User: The target is a peptidyl-prolyl cis-trans isomerase from the PVC group of bacteria.

Target sequence: MDIRIVLKTSKGDIEATLFASKVPMTAANYLNLATKGFYDGLTFHRVIPDFMIQGGDPEGTGRGGPGYKFGDEFDPSLRHTKPGIFSMANSGPGTNGSQFFITHGPTIWLDGKHSVFGEVTKGMDVVNTISKGDKIVKIEILDSTTALFAAQSENLAKWNAVLKK

Starting nanobody, numbered sequentially along the chain: QVQLQESGGGLVQAGGSLRLSCAVSGSDFSRLNMGWYRQAPGKQREFVASITTGGSTDYRDSVKGRFTISRDNAKNTVYLQMNSLKPEDTAVYYCNAVRLLSPYGLDIDRYWGQGTQVTVSS

The predicted pose of the binder on its target:
Amino acid sequence: MDIRIVLKTSKGDIEATLFASKVPMTAANYLNLATKGFYDGLTFHRVIPDFMIQGGDPEGTGRGGPGYKFGDEFDPSLRHTKPGIFSMANSGPGTNGSQFFITHGPTIWLDGKHSVFGEVTKGMDVVNTISKGDKIVKIEILDSTTALFAAQSENLAKWNAVLKK
Amino acid sequence: QVQLQESGGGLVQAGGSLRLSCAVSGSDFSRLNMGWYRQAPGKQREFVASITTGGSTDYRDSVKGRFTISRDNAKNTVYLQMNSLKPEDTAVYYCNAVRLLSPYGLDIDRYWGQGTQVTVSS
């Protein structure tokens, strides 16, 4: 079951759906970090006009992450074909952590290289106005994560051992 | 300095065809992901079609089956073949290039042409 969120930012709210049914590992990582407040107060440290906004680095530099990395999760139906795609930033195969980006428009050269895990359902105007330094205020989760977190319990145990809980 | 020069726009009757061209200079064309965008008066610029360096294509839903993007690397040119044109296709069409600055595609430069007018009369 896919999971709805509200990404509350310094420029307003972005409503999105995370594709937990098709990419459960990537969705579980994002939601686990969100429930622990990991993203609270982090910035969109990199914004490239007419391309994407990138955030989720606790160091705000592009070099940080949650202390662990995990593998890519590609579903052939989930592509970078429109504005508002949530996808994982990385530095090569299998280097996903906490950093993610939201597209301003189609970016299909990223297909098969970055794990798509969600889409904006409302608030593209907010996405389009976010500038470097704008903040993630809070991520509100609108649907239950119980089944997803149970299915991903082995991954969550490993990740949470690295996180301070 | 990547430079993009569009051509092939004009006035055409509904149901007609046009082929837009975009000649590219100032960079290795084979490393550019190319696209077409359009902007009608009073509206935001919108995506039309794209083609990657490897030849993968994508289209706005409203133009699928009518428009075809293609590239000729020997001529450093991208094309948009527009068939079955409708009045709602009236817009300035812009060529777009994306140069990848890293192998994983998150570091880019983006370049725009000056645009070419397409007007479809009913």
């Amino acid at each position: 079951m896919d999971i709805r969120i509200v990404l509350k930012t310094s420029k307003g709210d972005i409503e999105a759906t995370l594709f937990a049914s098709k990419v459960p590992m990537t969705a579980a990582n994002y939601l686990n970090l969100a429930t622990k407040g990991f993203y609270d107060g982090l910035t969109f440290h990199r914004v490239i006009p007419d391309f994407m906004i990138q955030g989720g680095d606790p160091e705000g530099t592009g070099r940080g992450g949650p202390g662990y990395k995990f593998g890519d999760e590609f579903d052939p139906s989930l592509r970078h074909t429109k504005p508002g795609i949530f996808s994982m930033a990385n530095s090569g195969p299998g280097t996903n952590g906490s950093q993610f980006f939201i597209t301003h428009g189609p970016t299909i050269w990223l297909d098969g290289k970055h794990s798509v895990f969600g889409e904006v359902t409302k608030g593209m105007d907010v996405v389009n106005t976010i500038s470097k330094g704008d903040k993630i205020v809070k991520i509100e989760i609108l649907d239950s994560t119980t089944a997803l977190f149970a299915a991903q319990s082995e991954n969550l145990a490993k990740w949470n051992a690295v996180l301070k809980k | 300095q990547v430079q993009l020069q569009e051509s092939g726009g004009g006035l055409v009757q509904a149901g007609g065809s046009l082929r837009l061209s975009c000649a590219v200079s100032g960079s290795d064309f084979s490393r550019l992901n190319m696209g077409w965008y359009r902007q009608a008066p009073g509206k935001q610029r919108e995506f039309v079609a794209s083609i990657t360096t490897g030849g993968s294509t994508d289209y706005r839903d409203s133009v699928k089956g009518r428009f075809t993007i293609s590239r000729d690397n020997a001529k450093n040119t991208v094309y948009l073949q527009m068939n079955s044109l409708k009045p709602e296709d009236t817009a300035v069409y812009y060529c777009n290039a994306v140069r990848l600055l890293s192998p994983y595609g998150l570091d880019i430069d983006r370049y725009w042409g000056q645009g070419t007018q397409v007007t479809v009369s009913s």

Reply: Every structure and binding effect discussed here is predicted by computation, not measured.

User: Round one is Y104H/G105V, in CDR3. What happens?

Reply: The binder's Tyr104 rests against the target's Ser91 and Gly92, and the backbones of Tyr104 and Gly105 hydrogen-bond to target His114 and Trp109, respectively. The variant is expected to be a much weaker binder, with no reliable placement on the target. Valine may restrict a bend that glycine allows, but the two changes cannot be separated.

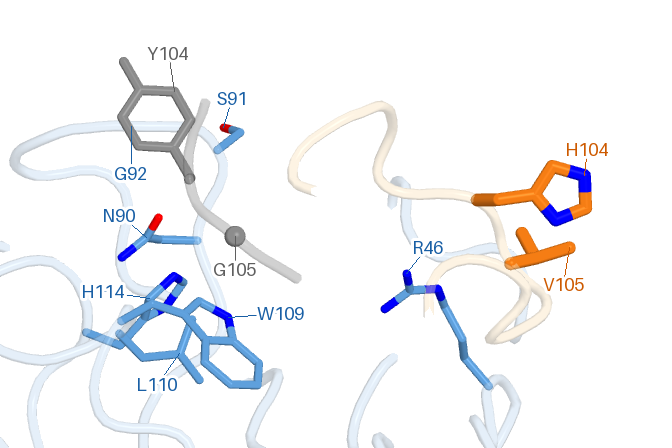
Y104H/G105V overlaid on the earlier pose near target Ser91, Gly92, Trp109 and His114, with old side chains gray, new ones orange and target residues blue. Here and below, any dashes link polar atoms that lie close in one sampled model; the description keeps to bonds found in a majority of the models.

User: What about S50F/L106E?

Reply: Ser50 in CDR2 grazes target Ile108. Leu106 in CDR3 nestles among the target's Ala89, Phe101, Leu110 and His114, its backbone hydrogen-bonded to Arg46. Together the changes are expected to make a weaker binder. Phe50 gains contact with target Ile108 and Trp109, but Glu106 keeps only the backbone bond, probably because a charge suits this greasy pocket poorly.

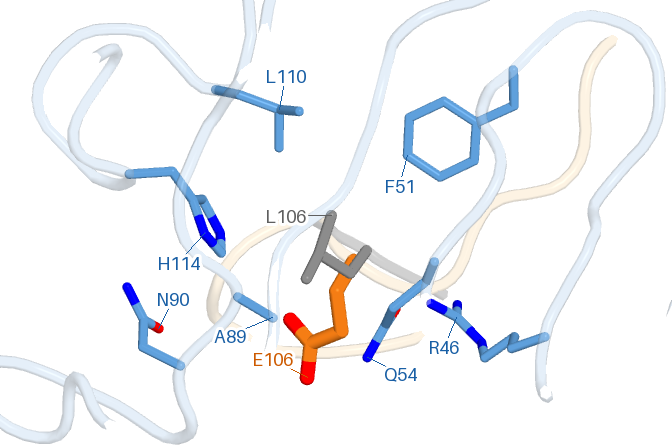
L106E near target Arg46, Ala89, Leu110 and His114.

User: And L106E alone?

Reply: It replaces the same pocket-filling leucine while leaving Ser50 in place. A much weaker binder is expected, and the complex is uncertain. Glutamate is thus unfavorable by itself, and Phe50 seems to have cushioned the loss.

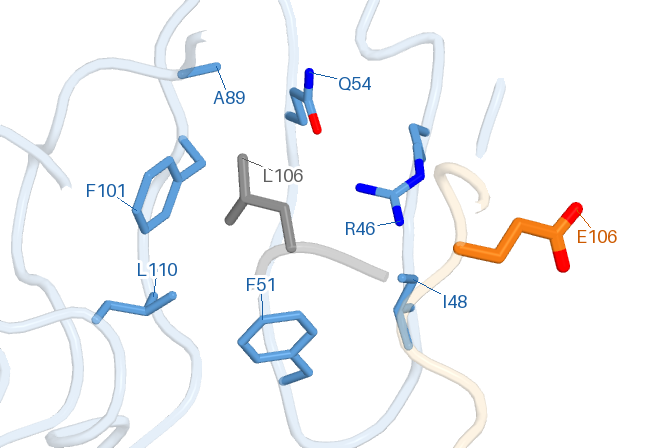
L106E overlaid on the earlier pose near target Arg46, Ala89, Phe101 and Leu110.

User: How does L106F/D107E fare?

Reply: Alongside Leu106 in the pocket, the binder's Asp107 forms a salt bridge with target Arg46. This pair is expected to be a far weaker binder, without a dependable pose. A rigid ring might crowd the pocket, or the longer acid might misalign the bridge.

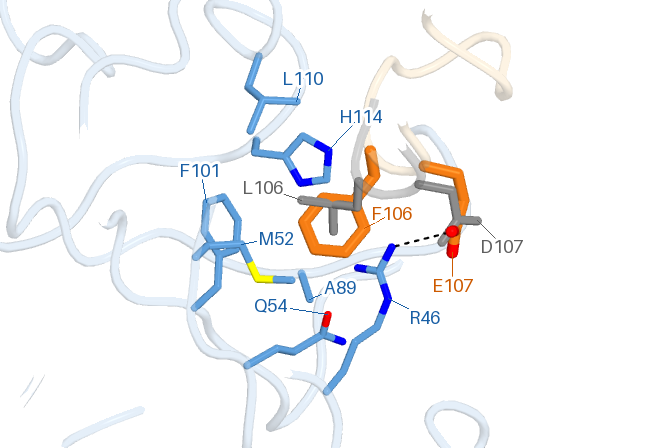
L106F/D107E near target Arg46, Met52, Phe101 and His114.

User: Next is S56T/Y104R.

Reply: Ser56 in CDR2 only brushes target Ile108, while Tyr104 lies along the target's Ser91 and Gly92. The expectation is a much weaker binder. No trustworthy arrangement emerges to show which change is responsible, so the starting sequence remains the working design.

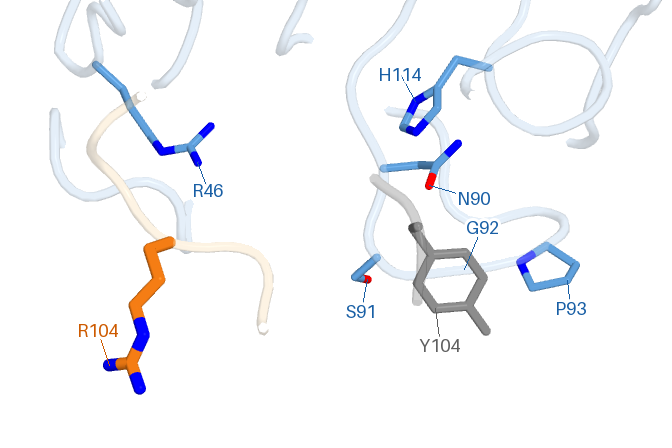
Y104R overlaid on the earlier pose near target Asn90, Ser91, Gly92 and His114.

User: What does N33V do?

Reply: Asn33 in CDR1 makes only glancing contact with target Trp109. With valine there, the nanobody is expected to be a stronger binder. Val33 settles against the tryptophan, whose broad ring likely prefers a nonpolar neighbor to an amide. N33V enters the working design.

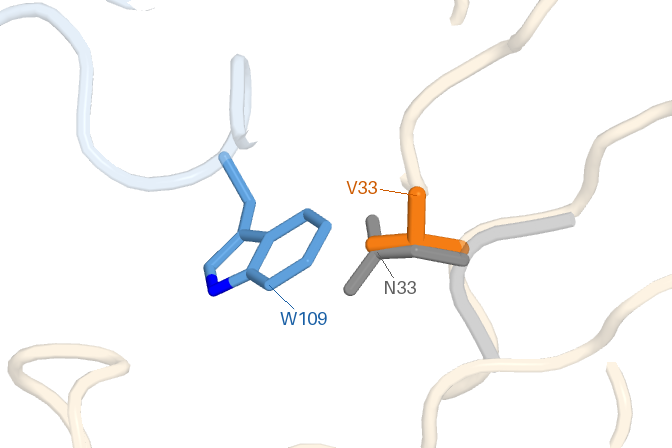
N33V beside target Trp109.

User: And L106M on top of that?

Reply: Leu106 still touches the target's Ala89, Phe101, Leu110 and His114. Methionine is expected to give a stronger binder, and it is carried forward. It trades Ala89 for target Met52 while keeping the other contacts and the backbone bond to Arg46. Its flexible, unbranched chain may follow the pocket's shape more closely.

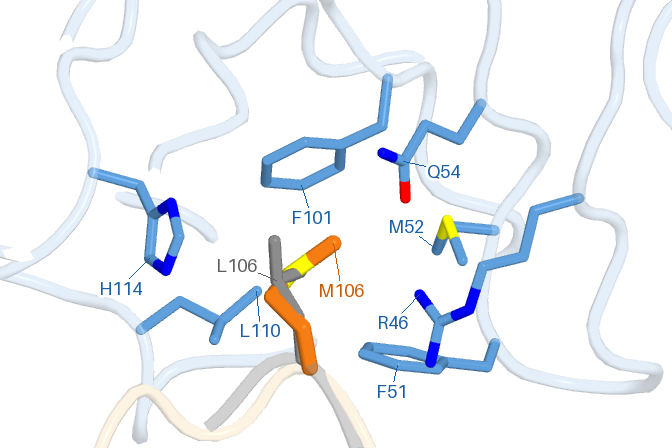
L106M among target Met52, Phe101, Leu110 and His114.

User: What about M106W?

Reply: This replaces the methionine lying between target Met52, Phe101, Leu110 and His114. The result is expected to be a much weaker binder, and it cannot be placed with confidence. Being hydrophobic is apparently not enough, as tryptophan is probably too bulky.

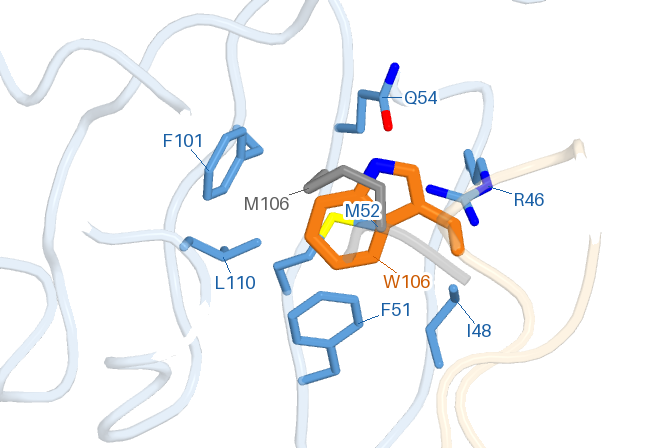
M106W overlaid on the earlier pose near target Phe51, Met52, Phe101 and Leu110.

User: How about T57I/Y104R?

Reply: Thr57 in CDR2 skims target Arg79 and Ile108. Tyr104 now touches target Gly92 and Pro93, with its backbone bond to His114. The pair is expected to be a stronger binder, and both changes join the working design.

Ile57 remains peripheral. Arg104 keeps Gly92 and the His114 bond, lies against target Lys113, and hydrogen-bonds to Asn90 and the Lys113 backbone. Those bonds plausibly explain the gain, though arginine is not tested alone. Its different showing in round five could reflect S56T or the absence then of Val33 and Met106.

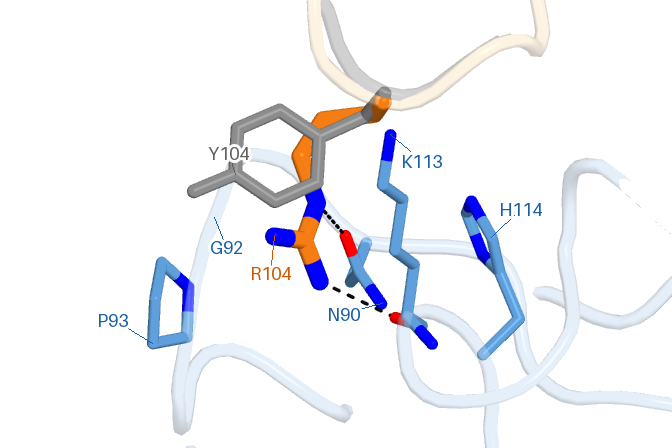
Y104R near target Asn90, Gly92, Lys113 and His114.

User: What happens with V33N?

Reply: It puts the original asparagine where Val33 meets target Trp109. A far weaker binder is expected, with no settled pose. This supports the idea that nonpolar contact with the tryptophan matters even after the CDR3 changes.

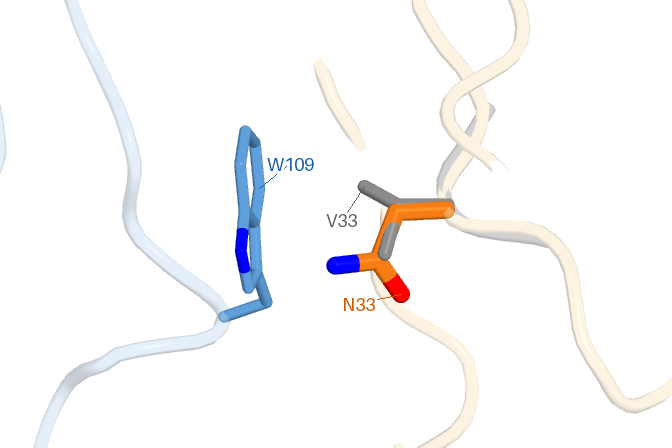
V33N overlaid on the earlier pose beside target Trp109.

User: Next comes T52N/G105E.

Reply: Thr52 in CDR2 leans on target Ile108 and Trp109, and Gly105 bonds to Trp109 through its backbone. The variant is expected to be a much weaker binder.

Glu105 keeps that bond and adds a salt bridge to target Lys113, while binder Arg104 and Met106 pick up Ser91 and Phe51, respectively. However, Asn52 loses Trp109 and hardly reaches Ile108, and the binder's Pro103 loses its backbone bond to Lys113. These losses seem to outweigh the new bridge, though neither change can be singled out.

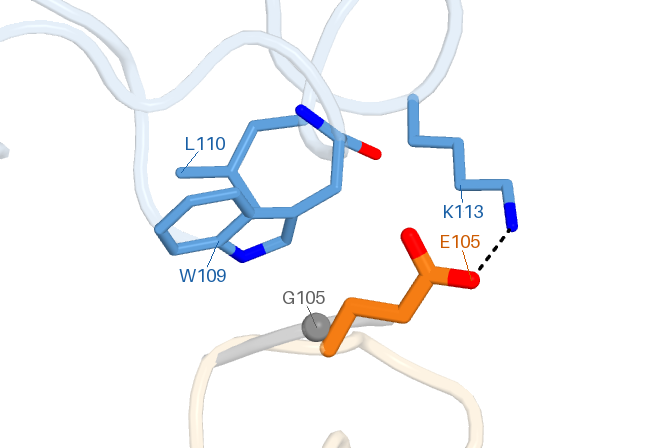
G105E near target Trp109, Leu110 and Lys113.

User: And S56F/I108Q?

Reply: Ser56 sits at the edge of the target's Ile108. The binder's own Ile108, in CDR3, contacts target Phe51 and Trp109. These changes are expected to yield a much weaker binder.

Phe56 stays marginal, and Gln108 retains only Phe51. Binder Thr52 also loses Trp109 and Asp58 loses target Thr81, although Met106 gains Phe51 and Trp112 gains target Asp50. Thinner nonpolar cover on Trp109 is a likely cause, but Phe56 may contribute.

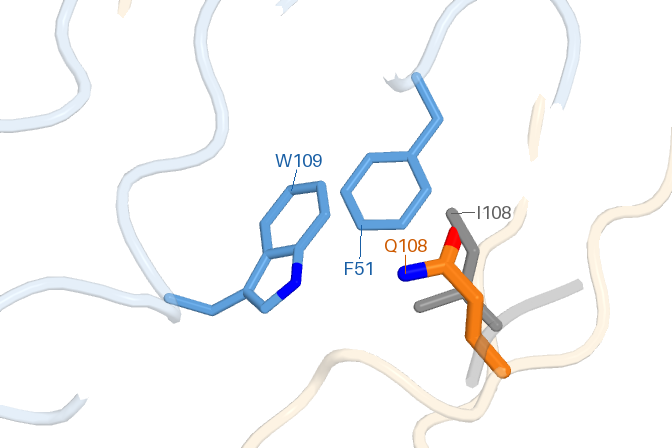
I108Q beside target Phe51 and Trp109.

User: What does R110M do?

Reply: Arg110 in CDR3 hydrogen-bonds to the backbone of target Asp50. With methionine, a weaker binder is expected. Met110 and binder Trp112 both touch Asp50, but the hydrogen bond disappears and Thr52 loses target Trp109. This site appears to favor a hydrogen-bond donor.

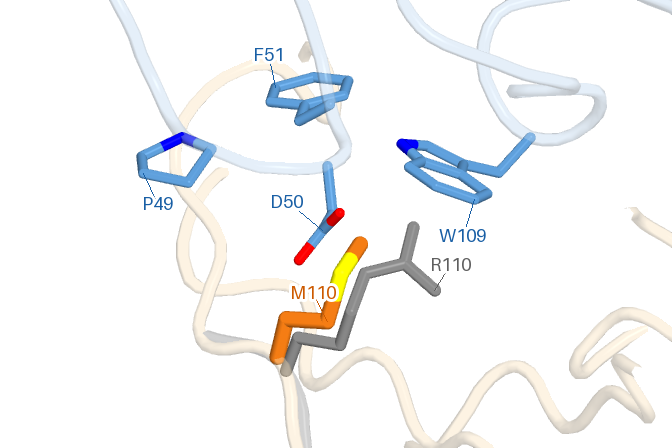
R110M near target Pro49, Asp50 and Phe51.

User: And R99K?

Reply: Arg99 in CDR3 has no persistent contact with the target. Even so, the lysine variant is expected to be a far weaker binder, and its position on the target is uncertain. The contacts do not explain this; arginine might support the loop's shape.

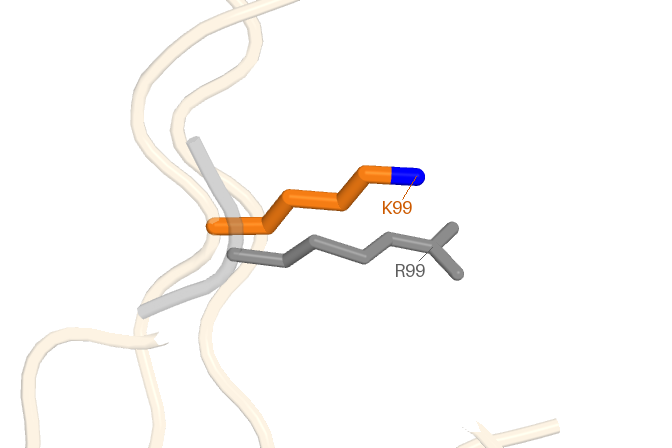
R99K overlaid on the earlier pose, with no target residue close enough to draw.

User: How does S56N fare?

Reply: Ser56 has just its light contact with target Ile108. The variant is expected to be about as strong a binder as the working design, which keeps serine. Asn56 hydrogen-bonds to target Arg79, Asp111 and the Ile108 backbone, but such bonds may merely replace those made with water.

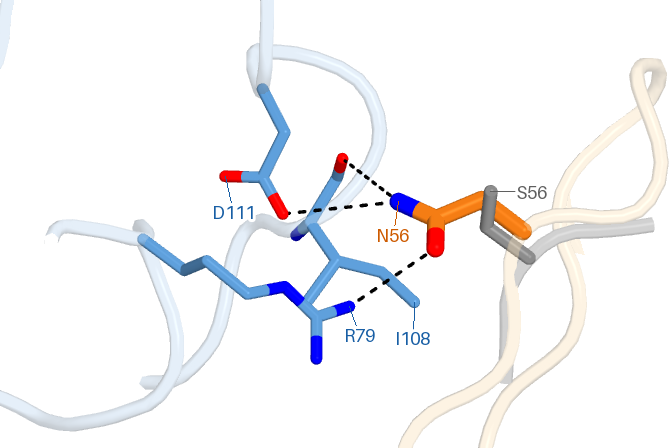
S56N near target Arg79, Ile108 and Asp111.

User: What about T52Q?

Reply: Thr52 touches both Ile108 and Trp109 on the target. Glutamine is expected to make a much weaker binder. It still contacts Ile108 and adds a bond to its backbone, but loses Trp109, while binder Asp58 loses target Thr81. Both amides tried here give up the tryptophan, suggesting that compact threonine, with its methyl group, fits better.

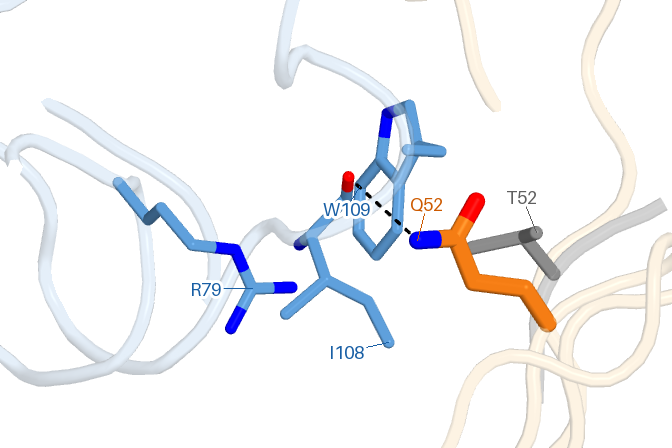
T52Q near target Arg79, Ile108 and Trp109.

User: Next is D58T/M106V.

Reply: Asp58 in CDR2 lies against target Thr81 and Ile108, and Met106 fills the pocket. This combination is expected to be a weaker binder. Thr58 keeps only Ile108, and Val106 keeps only the backbone bond to target Arg46. Valine is probably too short to reach the pocket walls, though the lost Thr81 contact may also count.

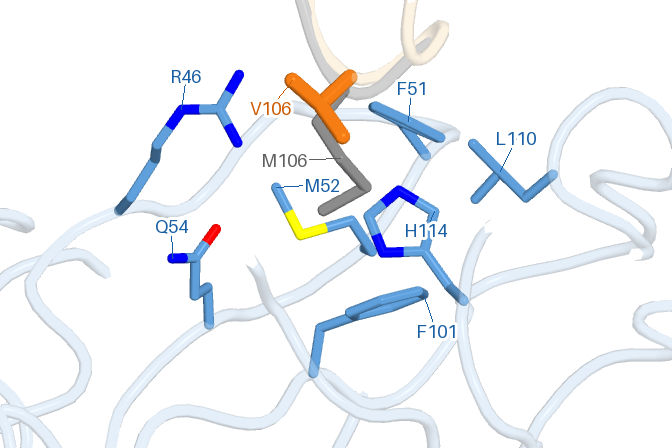
M106V among target Arg46, Met52, Phe101, Leu110 and His114.

User: And I57T/D58V?

Reply: Ile57 only grazes target Arg79 and Ile108, while Asp58 contacts Thr81 and Ile108. The outcome is expected to be a stronger binder, so both changes are kept, restoring the original Thr57. Each position retains its partners, so the contacts alone do not explain the gain. Valine may suit those methyl-bearing neighbors better than a charged aspartate, but its effect is not isolated.

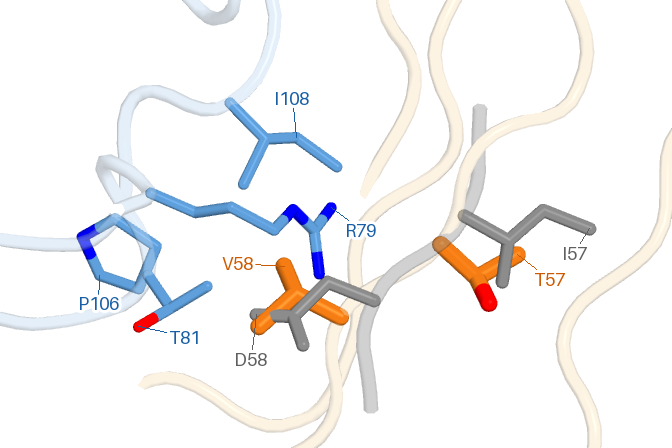
I57T/D58V near target Arg79, Thr81, Pro106 and Ile108.

User: Which design comes out best overall?

Reply: This last one, carrying N33V/D58V/Y104R/L106M. It is expected to be a much stronger binder than the starting nanobody, and its interface is predicted with confidence.

Final sequence: QVQLQESGGGLVQAGGSLRLSCAVSGSDFSRLVMGWYRQAPGKQREFVASITTGGSTVYRDSVKGRFTISRDNAKNTVYLQMNSLKPEDTAVYYCNAVRLLSPRGMDIDRYWGQGTQVTVSS

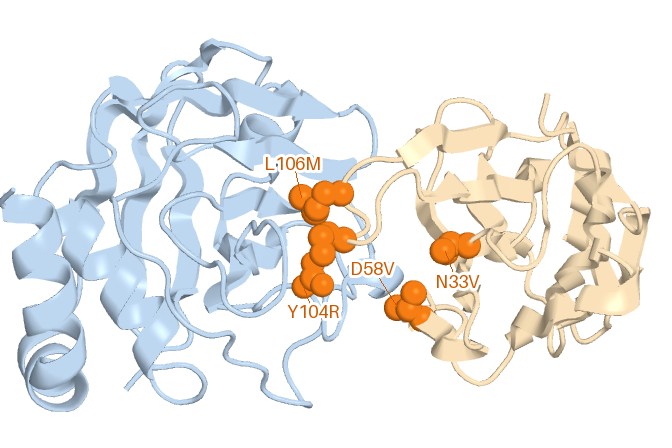
The whole final complex, with the target pale blue, the binder pale orange and side chains that differ from the start as orange spheres.

User: What does this target want from a binder?

Reply: The predictions favor a flexible, medium-sized hydrophobic side chain at binder position 106, in the pocket lined by target Met52, Phe101, Leu110 and His114. Methionine does best and leucine next, while variants with charged, aromatic or shorter residues fare worse.

They also favor close, largely nonpolar cover for target Trp109, supplied by binder Val33, Thr52, Val98, Leu100 and Ile108. Binder Val58 extends this patch to target Thr81 and Ile108, and framework Phe47 meets Pro106.

Polar anchors surround the pocket: binder Arg104 bonds to target Asn90 and Lys113, Asp107 pairs with Arg46, and Arg110 bonds to the Asp50 backbone. The backbone of binder residues 103 to 106 adds further hydrogen bonds.

The predictions argue against amides at binder positions 33, 52 and probably 108, and against replacing Arg110 with a nonpolar residue. They suggest keeping Gly105, though it is only changed in pairs, and Arg99, despite its lack of steady target contact. Extra hydrogen bonds or salt bridges bring no assured gain in predicted binding, especially when nonpolar contact is lost along the way.